Scientist: The target is a SET domain protein from Planctomycetia.

Target sequence: MHFDEGKPSRSHGERPPLSPHQAQRKHRQAKVERLEKRGLRVGRTSVGKGVFATKRIVDGTCIGQIEGRVISEQDYVSRYAFDLGDGTQLEPTAPFRFVNHSCSPNCAFEAFSFPGPTSPTIAEDATLPSPAVELSTHPAAAAPKILLYSICDIRLGEELTIDYSWPARFAIPCNCHSAHCRGWIVDSKHLAELQQLLQVRAIPDLGII

Starting minibinder: MIRIEIVEFDSRKDEKIIIELKESLKEMKDLDDEELKKEIKKIIKEIAKEFGVSEERVKQVKRYVQFF

Predicted starting complex, target first:
């Protein structure tokens, strides 16, 4: 007489699957929790969404990697994209796509171009055999890593901002309200070019924000 | 479109700086924020002197160390 051991009981300890609305709520809550662990939140500003500190951020702190999609299409247009300098752009994802401009920013960003993978010199060192090999063949080194970092102390509740440094031909009036506002969202190195463009083109909307 | 400066990685010097930073930072995991800031400033100066690079270069490499 065989005992049937193959019939599992499902009446005890099993949770019902989440509805679509419950799954969306759980996903949003997980995003908020991850962001708060980093000391950040996304909130509203007079110009849309912004990124805010939920705890003090000390000057020189790496806040996070700006992640996104690399775009090779030359005619791609986005207010958020980063010019990678090689004819491609990075379209950032949340949260850092929401970082706003200030002419007196409290954050900056930079990219590291990783070295070529063919130098295993550190991998030959007996003190660090694994990390040196992984360093020379880093799997995520296909594109530069863009880091956002603080350039001054940032108080709890303060908005994170960067200088967008746009070319003169894309400048728009600026309302960041900083004490040293340039009046325009533009790279300060290109202010003279901007002034020349304003005189020559007689652009009717440049006086409008 | 936001312009970005690309910092090029020098595989000979920067790899050695990364290794030294990782070792030093492991020793600092139990420090409070004020002691951590003081010790980080100290090791940046020491590493810069050891490898004959600027303190700013060490700071740049340090911002990336968690990705190596």
């Amino acid at each position: 007489m065989h005992f049937d051991e193959g019939k599992p009981s499902r009446s005890h300890g099993e949770r019902p699957p989440l509805s679509p609305h419950q799954a969306q709520r759980k996903h949003r809550q997980a995003k908020v929790e991850r962001l708060e662990k980093r000391g950040l939140r996304v909130g509203r500003t007079s110009v849309g969404k912004g990124v805010f500190a939920t705890k003090r951020i000390v000057d020189g702190t790496c806040i996070g990697q700006i992640e996104g999609r690399v775009i090779s299409e030359q005619d791609y247009v986005s207010r958020y994209a980063f010019d990678l300098g090689d004819g491609t752009q990075l379209e950032p994802t949340a949260p850092f796509r929401f970082v706003n401009h200030s002419c007196s920013p409290n954050c900056a960003f930079e990219a590291f171009s990783f070295p070529g993978p063919t130098s295993p010199t550190i991998a030959e060192d007996a003190t660090l055999p694994s990390p040196a090999v992984e360093l020379s063949t880093h799997p995520a080194a296909a594109a530069p890593k863009i880091l956002l970092y603080s350039i001054c102390d940032i108080r709890l509740g303060e908005e994170l901002t960067i200088d967008y440094s746009w070319p003169a031909r894309f400048a728009i009036p600026c309302n960041c309200h900083s004490a040293h506002c340039r009046g325009w969202i533009v790279d300060s190195k290109h202010l003279a070019e901007l002034q020349q463009l304003l005189q020559v083109r007689a652009i009717p909307d440049l006086g409008i924000i | 479109m936001i312009r970005i400066e690309i910092v090029e990685f020098d595989s000979r010097k920067d790899e050695k700086i990364i290794i030294e930073l990782k070792e030093s930072l492991k020793e600092m995991k139990d420090l409070d924020d004020e002691e951590l800031k003081k010790e980080i400033k100290k090791i940046i100066k020491e590493i810069a002197k050891e490898f004959g690079v600027s303190e700013e270069r060490v700071k740049q490499v340090k911002r990336y160390v968690q990705f190596f």

Colleague: All structures and binding effects here are predicted by computation, not measured in a laboratory.

Scientist: What happens with binder mutations M1→G, S11→E in helix 1 and R63→Y in helix 3?

Colleague: That candidate ranks lower, so the start remains our reference. Neither design can be placed reliably on the target, leaving no contacts to explain the difference.

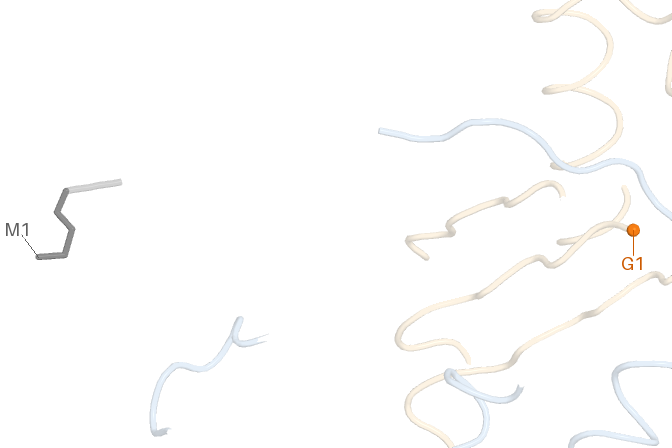
M1→G, with the old binder overlaid on the new pose, the old side chain gray and the new residue orange; target residues, blue in close-ups, are too distant to appear. Only one of the repeated predictions is pictured each time, with dashes for its possible hydrogen bonds; the text goes by what most predictions agree on, which may be fewer bonds.

Scientist: What about E5→R in the N-terminal loop, with L36→W in helix 2?

Colleague: The pair is predicted to be beneficial and becomes the reference. A defined pose emerges: R5 forms a salt bridge with target E110 and a backbone hydrogen bond with target A111, while W36 rests against target V58. Reversing the charge plausibly removes repulsion from E110, though either mutation could drive the gain.

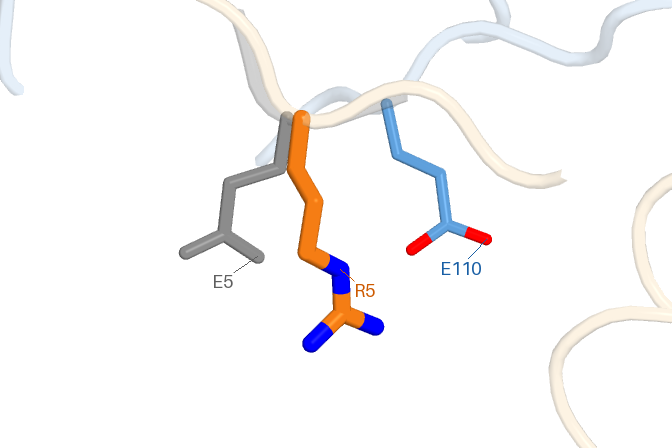
E5→R with target E110.

Scientist: And K37→Q, in helix 2?

Colleague: It is expected to reduce affinity, so we keep lysine. K37 lies against target V58 and pairs with target D153, despite the target's positive R56 nearby. With neutral glutamine the pose becomes uncertain, suggesting that the salt bridge outweighs that repulsion.

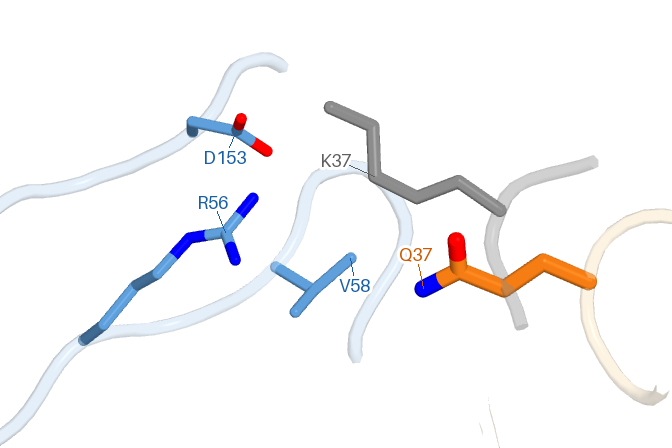
K37→Q with target R56, V58 and D153.

Scientist: How does E8→A in strand 1 fare with Y64→R in helix 3?

Colleague: It ranks far lower and is dropped. Binder E8 only grazes target S113, but Y64 sits against target F112 and F114. The candidate has no dependable pose. Putting a charge against those aromatic rings is the likelier cause, but the mutations aren't separated.

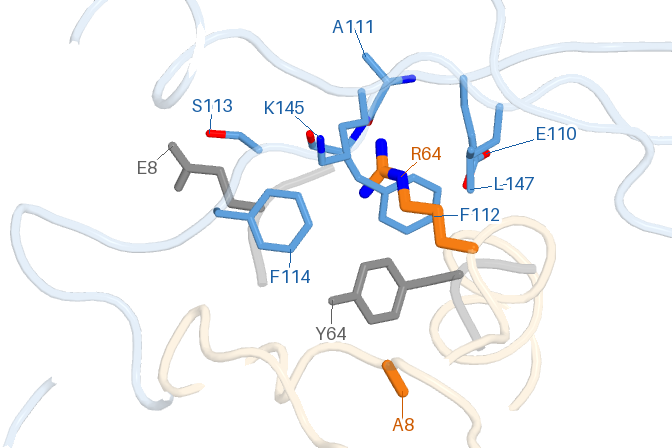
Y64→R and E8→A overlaid on the earlier pose, with target residues including F112, S113 and F114.

Scientist: What does R63→K do?

Colleague: It is predicted to destabilize the complex, so arginine stays. Binder R63 pairs with target E110 and leans on target Y149. Lysine keeps the charge, yet the placement becomes unreliable. Perhaps arginine's broad, flat tip suits this surface better.

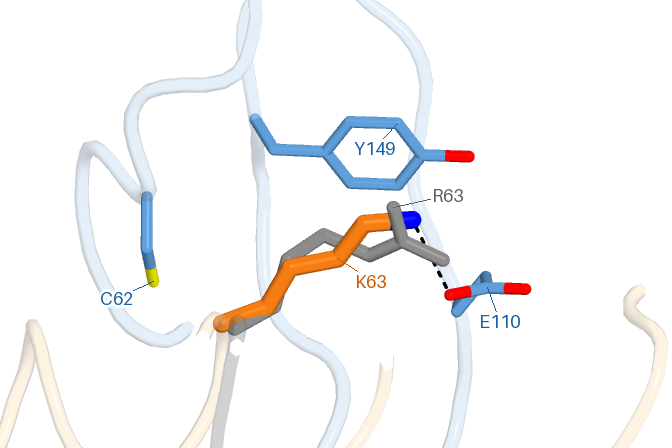
R63→K with target C62, E110 and Y149.

Scientist: Suppose we combine K37→N with Q60→Y in helix 3?

Colleague: That is predicted to be strongly deleterious, and the reference stands. No clear pose remains. Asparagine cannot reproduce K37's salt bridge with target D153, and tyrosine may be too bulky where binder Q60 meets target F112. Either could contribute.

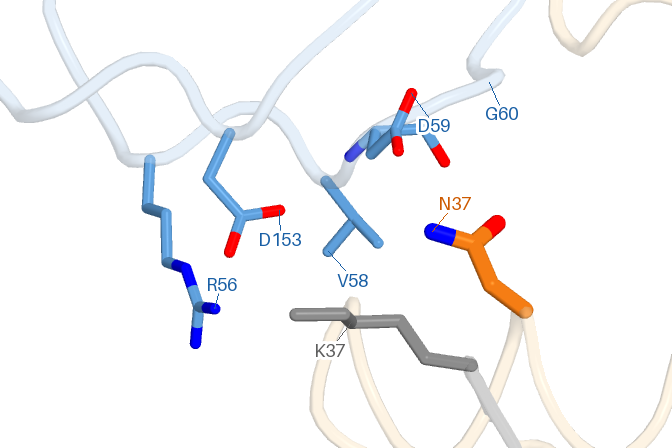
K37→N overlaid on the earlier pose, with target residues including R56, V58 and D153.

Scientist: What about I4→P, in the N-terminal loop?

Colleague: Proline is expected to enhance affinity and joins the reference. Like isoleucine, it contacts target F109, E110 and A111, but it trades target I146 for F82. Binder R3 gains contact with target D83, while binder Q60 leaves target F112. The rigid ring may hold the loop in a shape that fits.

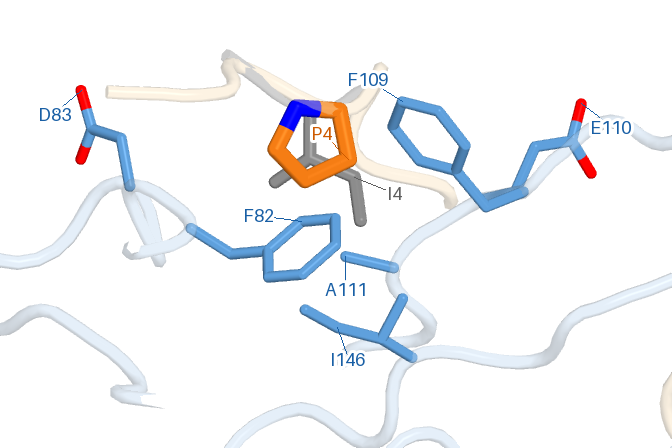
I4→P with target F82, D83, F109, E110, A111 and I146.

Scientist: And Q60→V, K62→L and Q66→H, all in helix 3?

Colleague: This candidate ranks much lower and is set aside. In the reference, Q60 hydrogen-bonds to target E110, K62 bonds to the backbone of target G60, and Q66 brushes target G60 and C62. Valine and leucine side chains cannot form those bonds, which may be why the pose becomes doubtful.

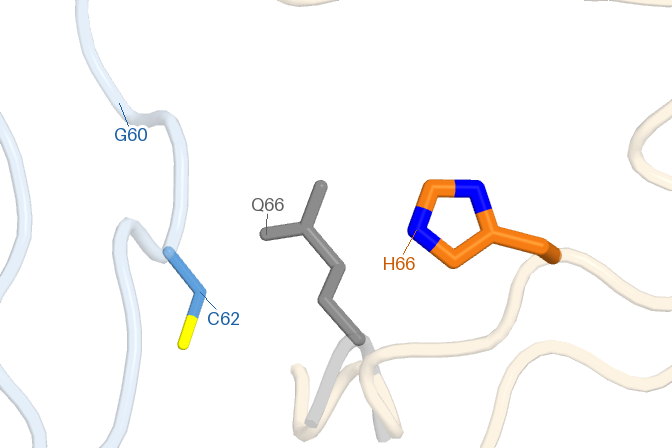
Q66→H overlaid on the earlier pose, with target G60 and C62.

Scientist: How about D33→M and K37→N in helix 2, plus F67→M in helix 3?

Colleague: Together they are predicted to be deleterious, so none is kept. M33 still contacts target R56 and V58, but the salt bridges to R56 from binder D33 and E34 are gone. N37 loses target D153 and only skims V58. M67 retains target C62 and L147, exchanging Q65 for G64. The lost charge pairs seem the likeliest cost.

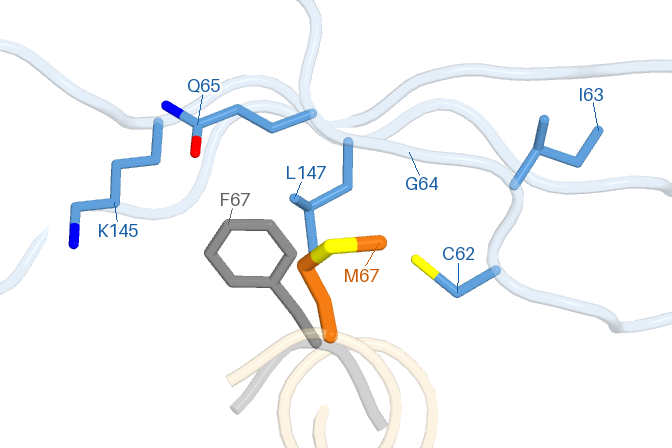
F67→M with target residues including C62, G64, Q65 and L147.

Scientist: What does F9→L do, in the loop after strand 1?

Colleague: It is predicted to be neutral, and the reference is unchanged. Leucine keeps phenylalanine's contacts with target F112 and F114 and adds a backbone hydrogen bond with target S113. An aromatic ring appears unnecessary here.

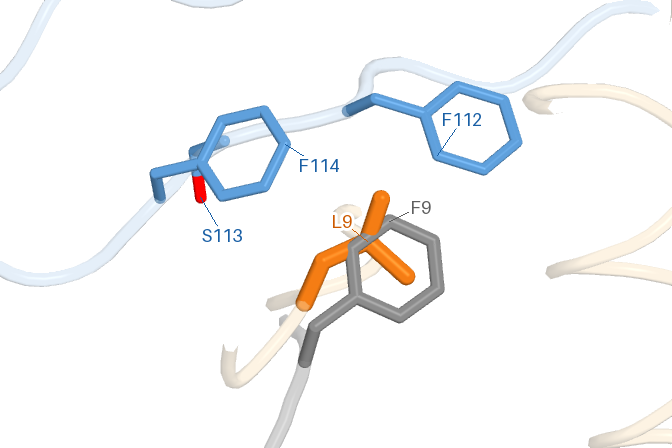
F9→L with target F112, S113 and F114.

Scientist: What about R5→W, with E56→L and R63→K in helix 3?

Colleague: A large drop in affinity is expected, so we discard them. Leucine removes a negative charge near target E110, but both binder arginines that pair with E110 are replaced, and the pose is no longer trustworthy. R63→K already ranks lower alone, and losing R5 may add to the cost.

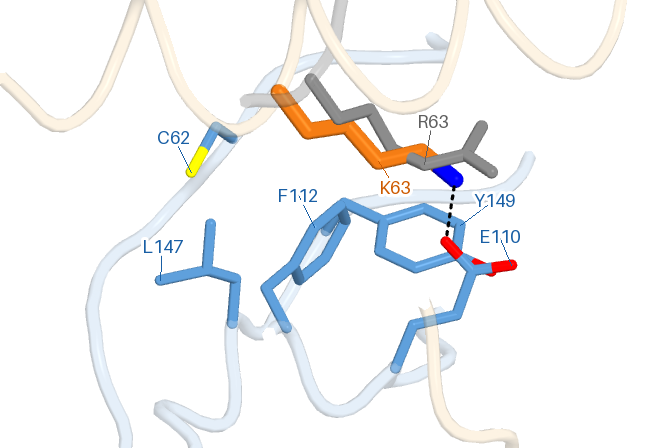
R63→K with target residues including E110 and Y149.

Scientist: And W36→L with E56→D?

Colleague: They rank lower and aren't carried forward. Binder W36 only lightly contacts target V58 and D59, and aspartate preserves E56's negative charge near target E110. Still, the placement turns uncertain, which those contacts don't readily explain.

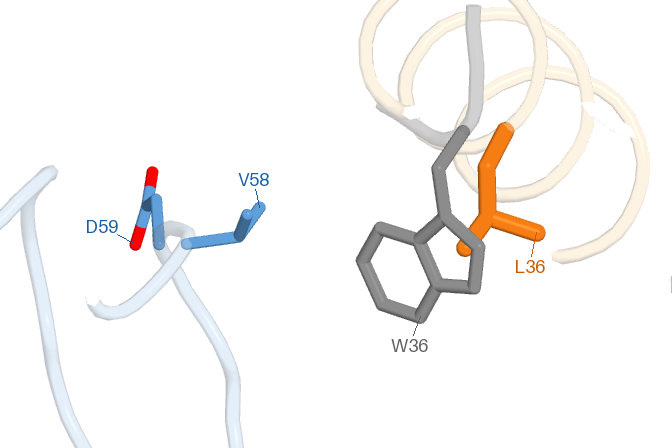
W36→L with target V58 and D59.

Scientist: What if I2→M, in the N-terminal loop, accompanies F9→L and R63→Y?

Colleague: This combination is predicted to stabilize the complex and becomes the reference. M2 retains isoleucine's contacts with target Y80, F82, F109 and Y164, and its backbone bonds to target A81 and D83. L9 keeps target F114, loses F112 and bonds to the S113 backbone. Y63 gives up the salt bridge with target E110 but lies against target G60, C62 and Y149.

Since F9→L is neutral alone, the gain may come from flexible methionine fitting the aromatic cluster, tyrosine's broad face, or the combination. R63→Y also appears in the first, lower-ranking candidate, so context may matter.

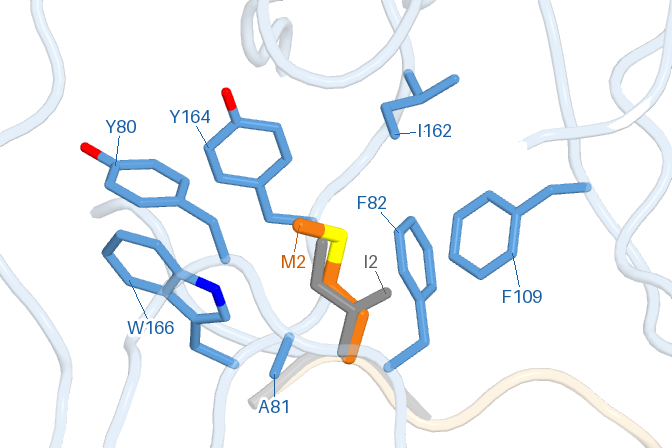
I2→M with target residues including Y80, F82, F109 and Y164.

Scientist: How does E8→D fare?

Colleague: It ranks about level, so we keep glutamate. Either acid makes only glancing contact with target S113, which may explain the tolerance. Elsewhere, binder R3 moves away from the like charge of target R169, and binder Y63 loses target C62.

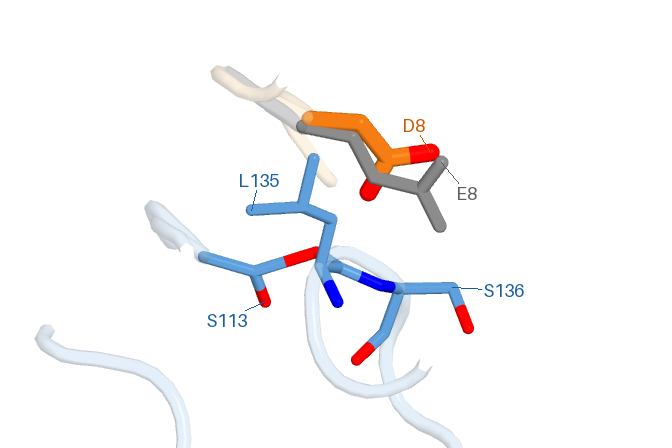
E8→D with target S113, L135 and S136.

Scientist: And K37→W?

Colleague: It is predicted to destabilize the complex greatly, and lysine stays. Tryptophan offers hydrophobic surface for target V58 but no charge for target D153, and no convincing pose results. As with glutamine and asparagine, the missing salt bridge is a plausible cause.

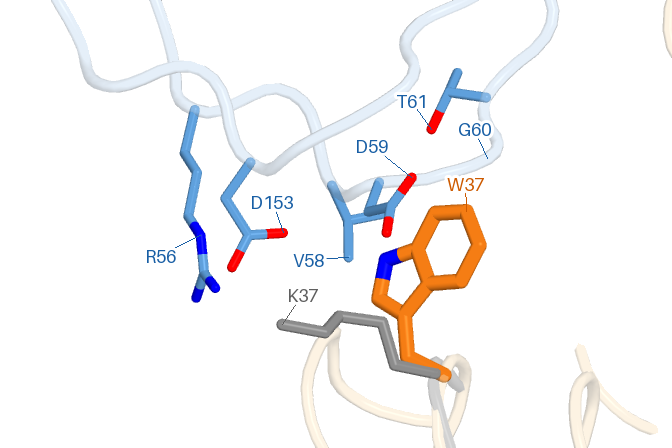
K37→W overlaid on the earlier pose, with target residues including R56, V58 and D153.

Scientist: What about F68→L, at the binder's C-terminus?

Colleague: It is expected to enhance affinity greatly and enters the reference. F68 rests against target K145, whereas leucine makes no lasting target contact. Instead, binder F67 reaches K145, binder Q66 hydrogen-bonds to the backbone of target G60, and binder D33 settles against target R56. Removing the terminal ring may let its neighbors seat better.

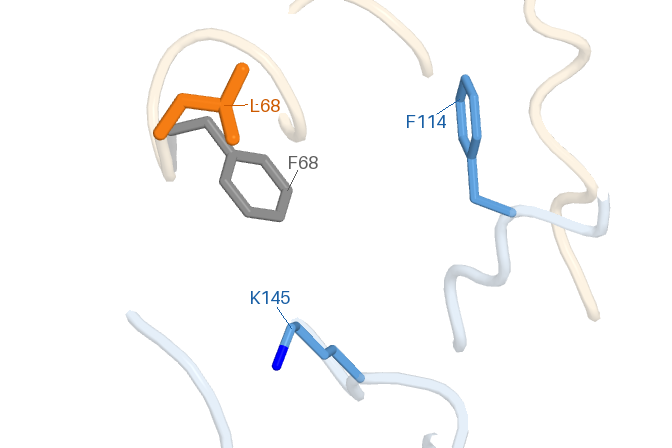
F68→L with target F114 and K145.

Scientist: Which design is best overall?

Colleague: That one, carrying I2→M, I4→P, E5→R, F9→L, L36→W, R63→Y and F68→L. It ranks far above the start, and its interface is predicted with confidence.

Final sequence: MMRPRIVELDSRKDEKIIIELKESLKEMKDLDDEEWKKEIKKIIKEIAKEFGVSEERVKQVKYYVQFL

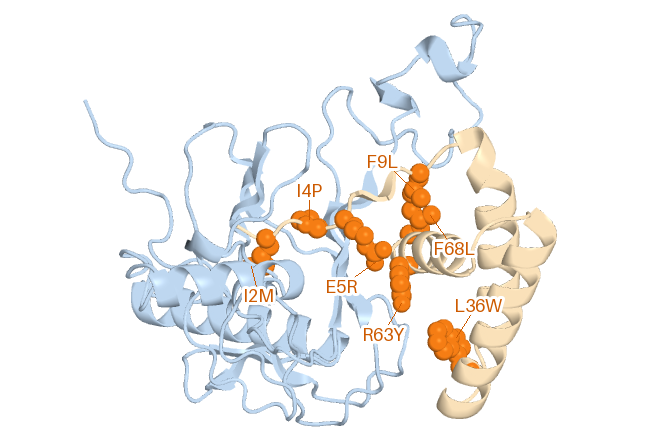
The final complex, with the target pale blue, the binder pale orange and side chains that differ from the start as orange spheres.

Scientist: So what does this target want from a binder?

Colleague: The predictions favor an extended N-terminal segment whose backbone bonds to target A81, D83, A111 and S113. Hydrophobic binder M2 and rigid P4 suit the aromatic cluster around target F82 and F109, and positive R3 and R5 complement target D83 and E110. Binder V7, L9 and Y64 cover the greasy patch at target F112 and F114.

On helix 2, they favor acidic D33 and E34 facing target R56, bulky W36 beside target V58, and especially positive K37 for target D153. On helix 3, they favor hydrogen-bond donors at 60, 62 and 66, a broad side chain at 63 against target Y149, and F67 against target K145 and L147.

They disfavor uncharged replacements for K37, lysine at 63 and phenylalanine rather than leucine at 68. Less certainly, because those mutations come in groups, they argue against a charge at 64 and against replacing the polar residues at 5, 33, 60 and 62 with hydrophobic ones.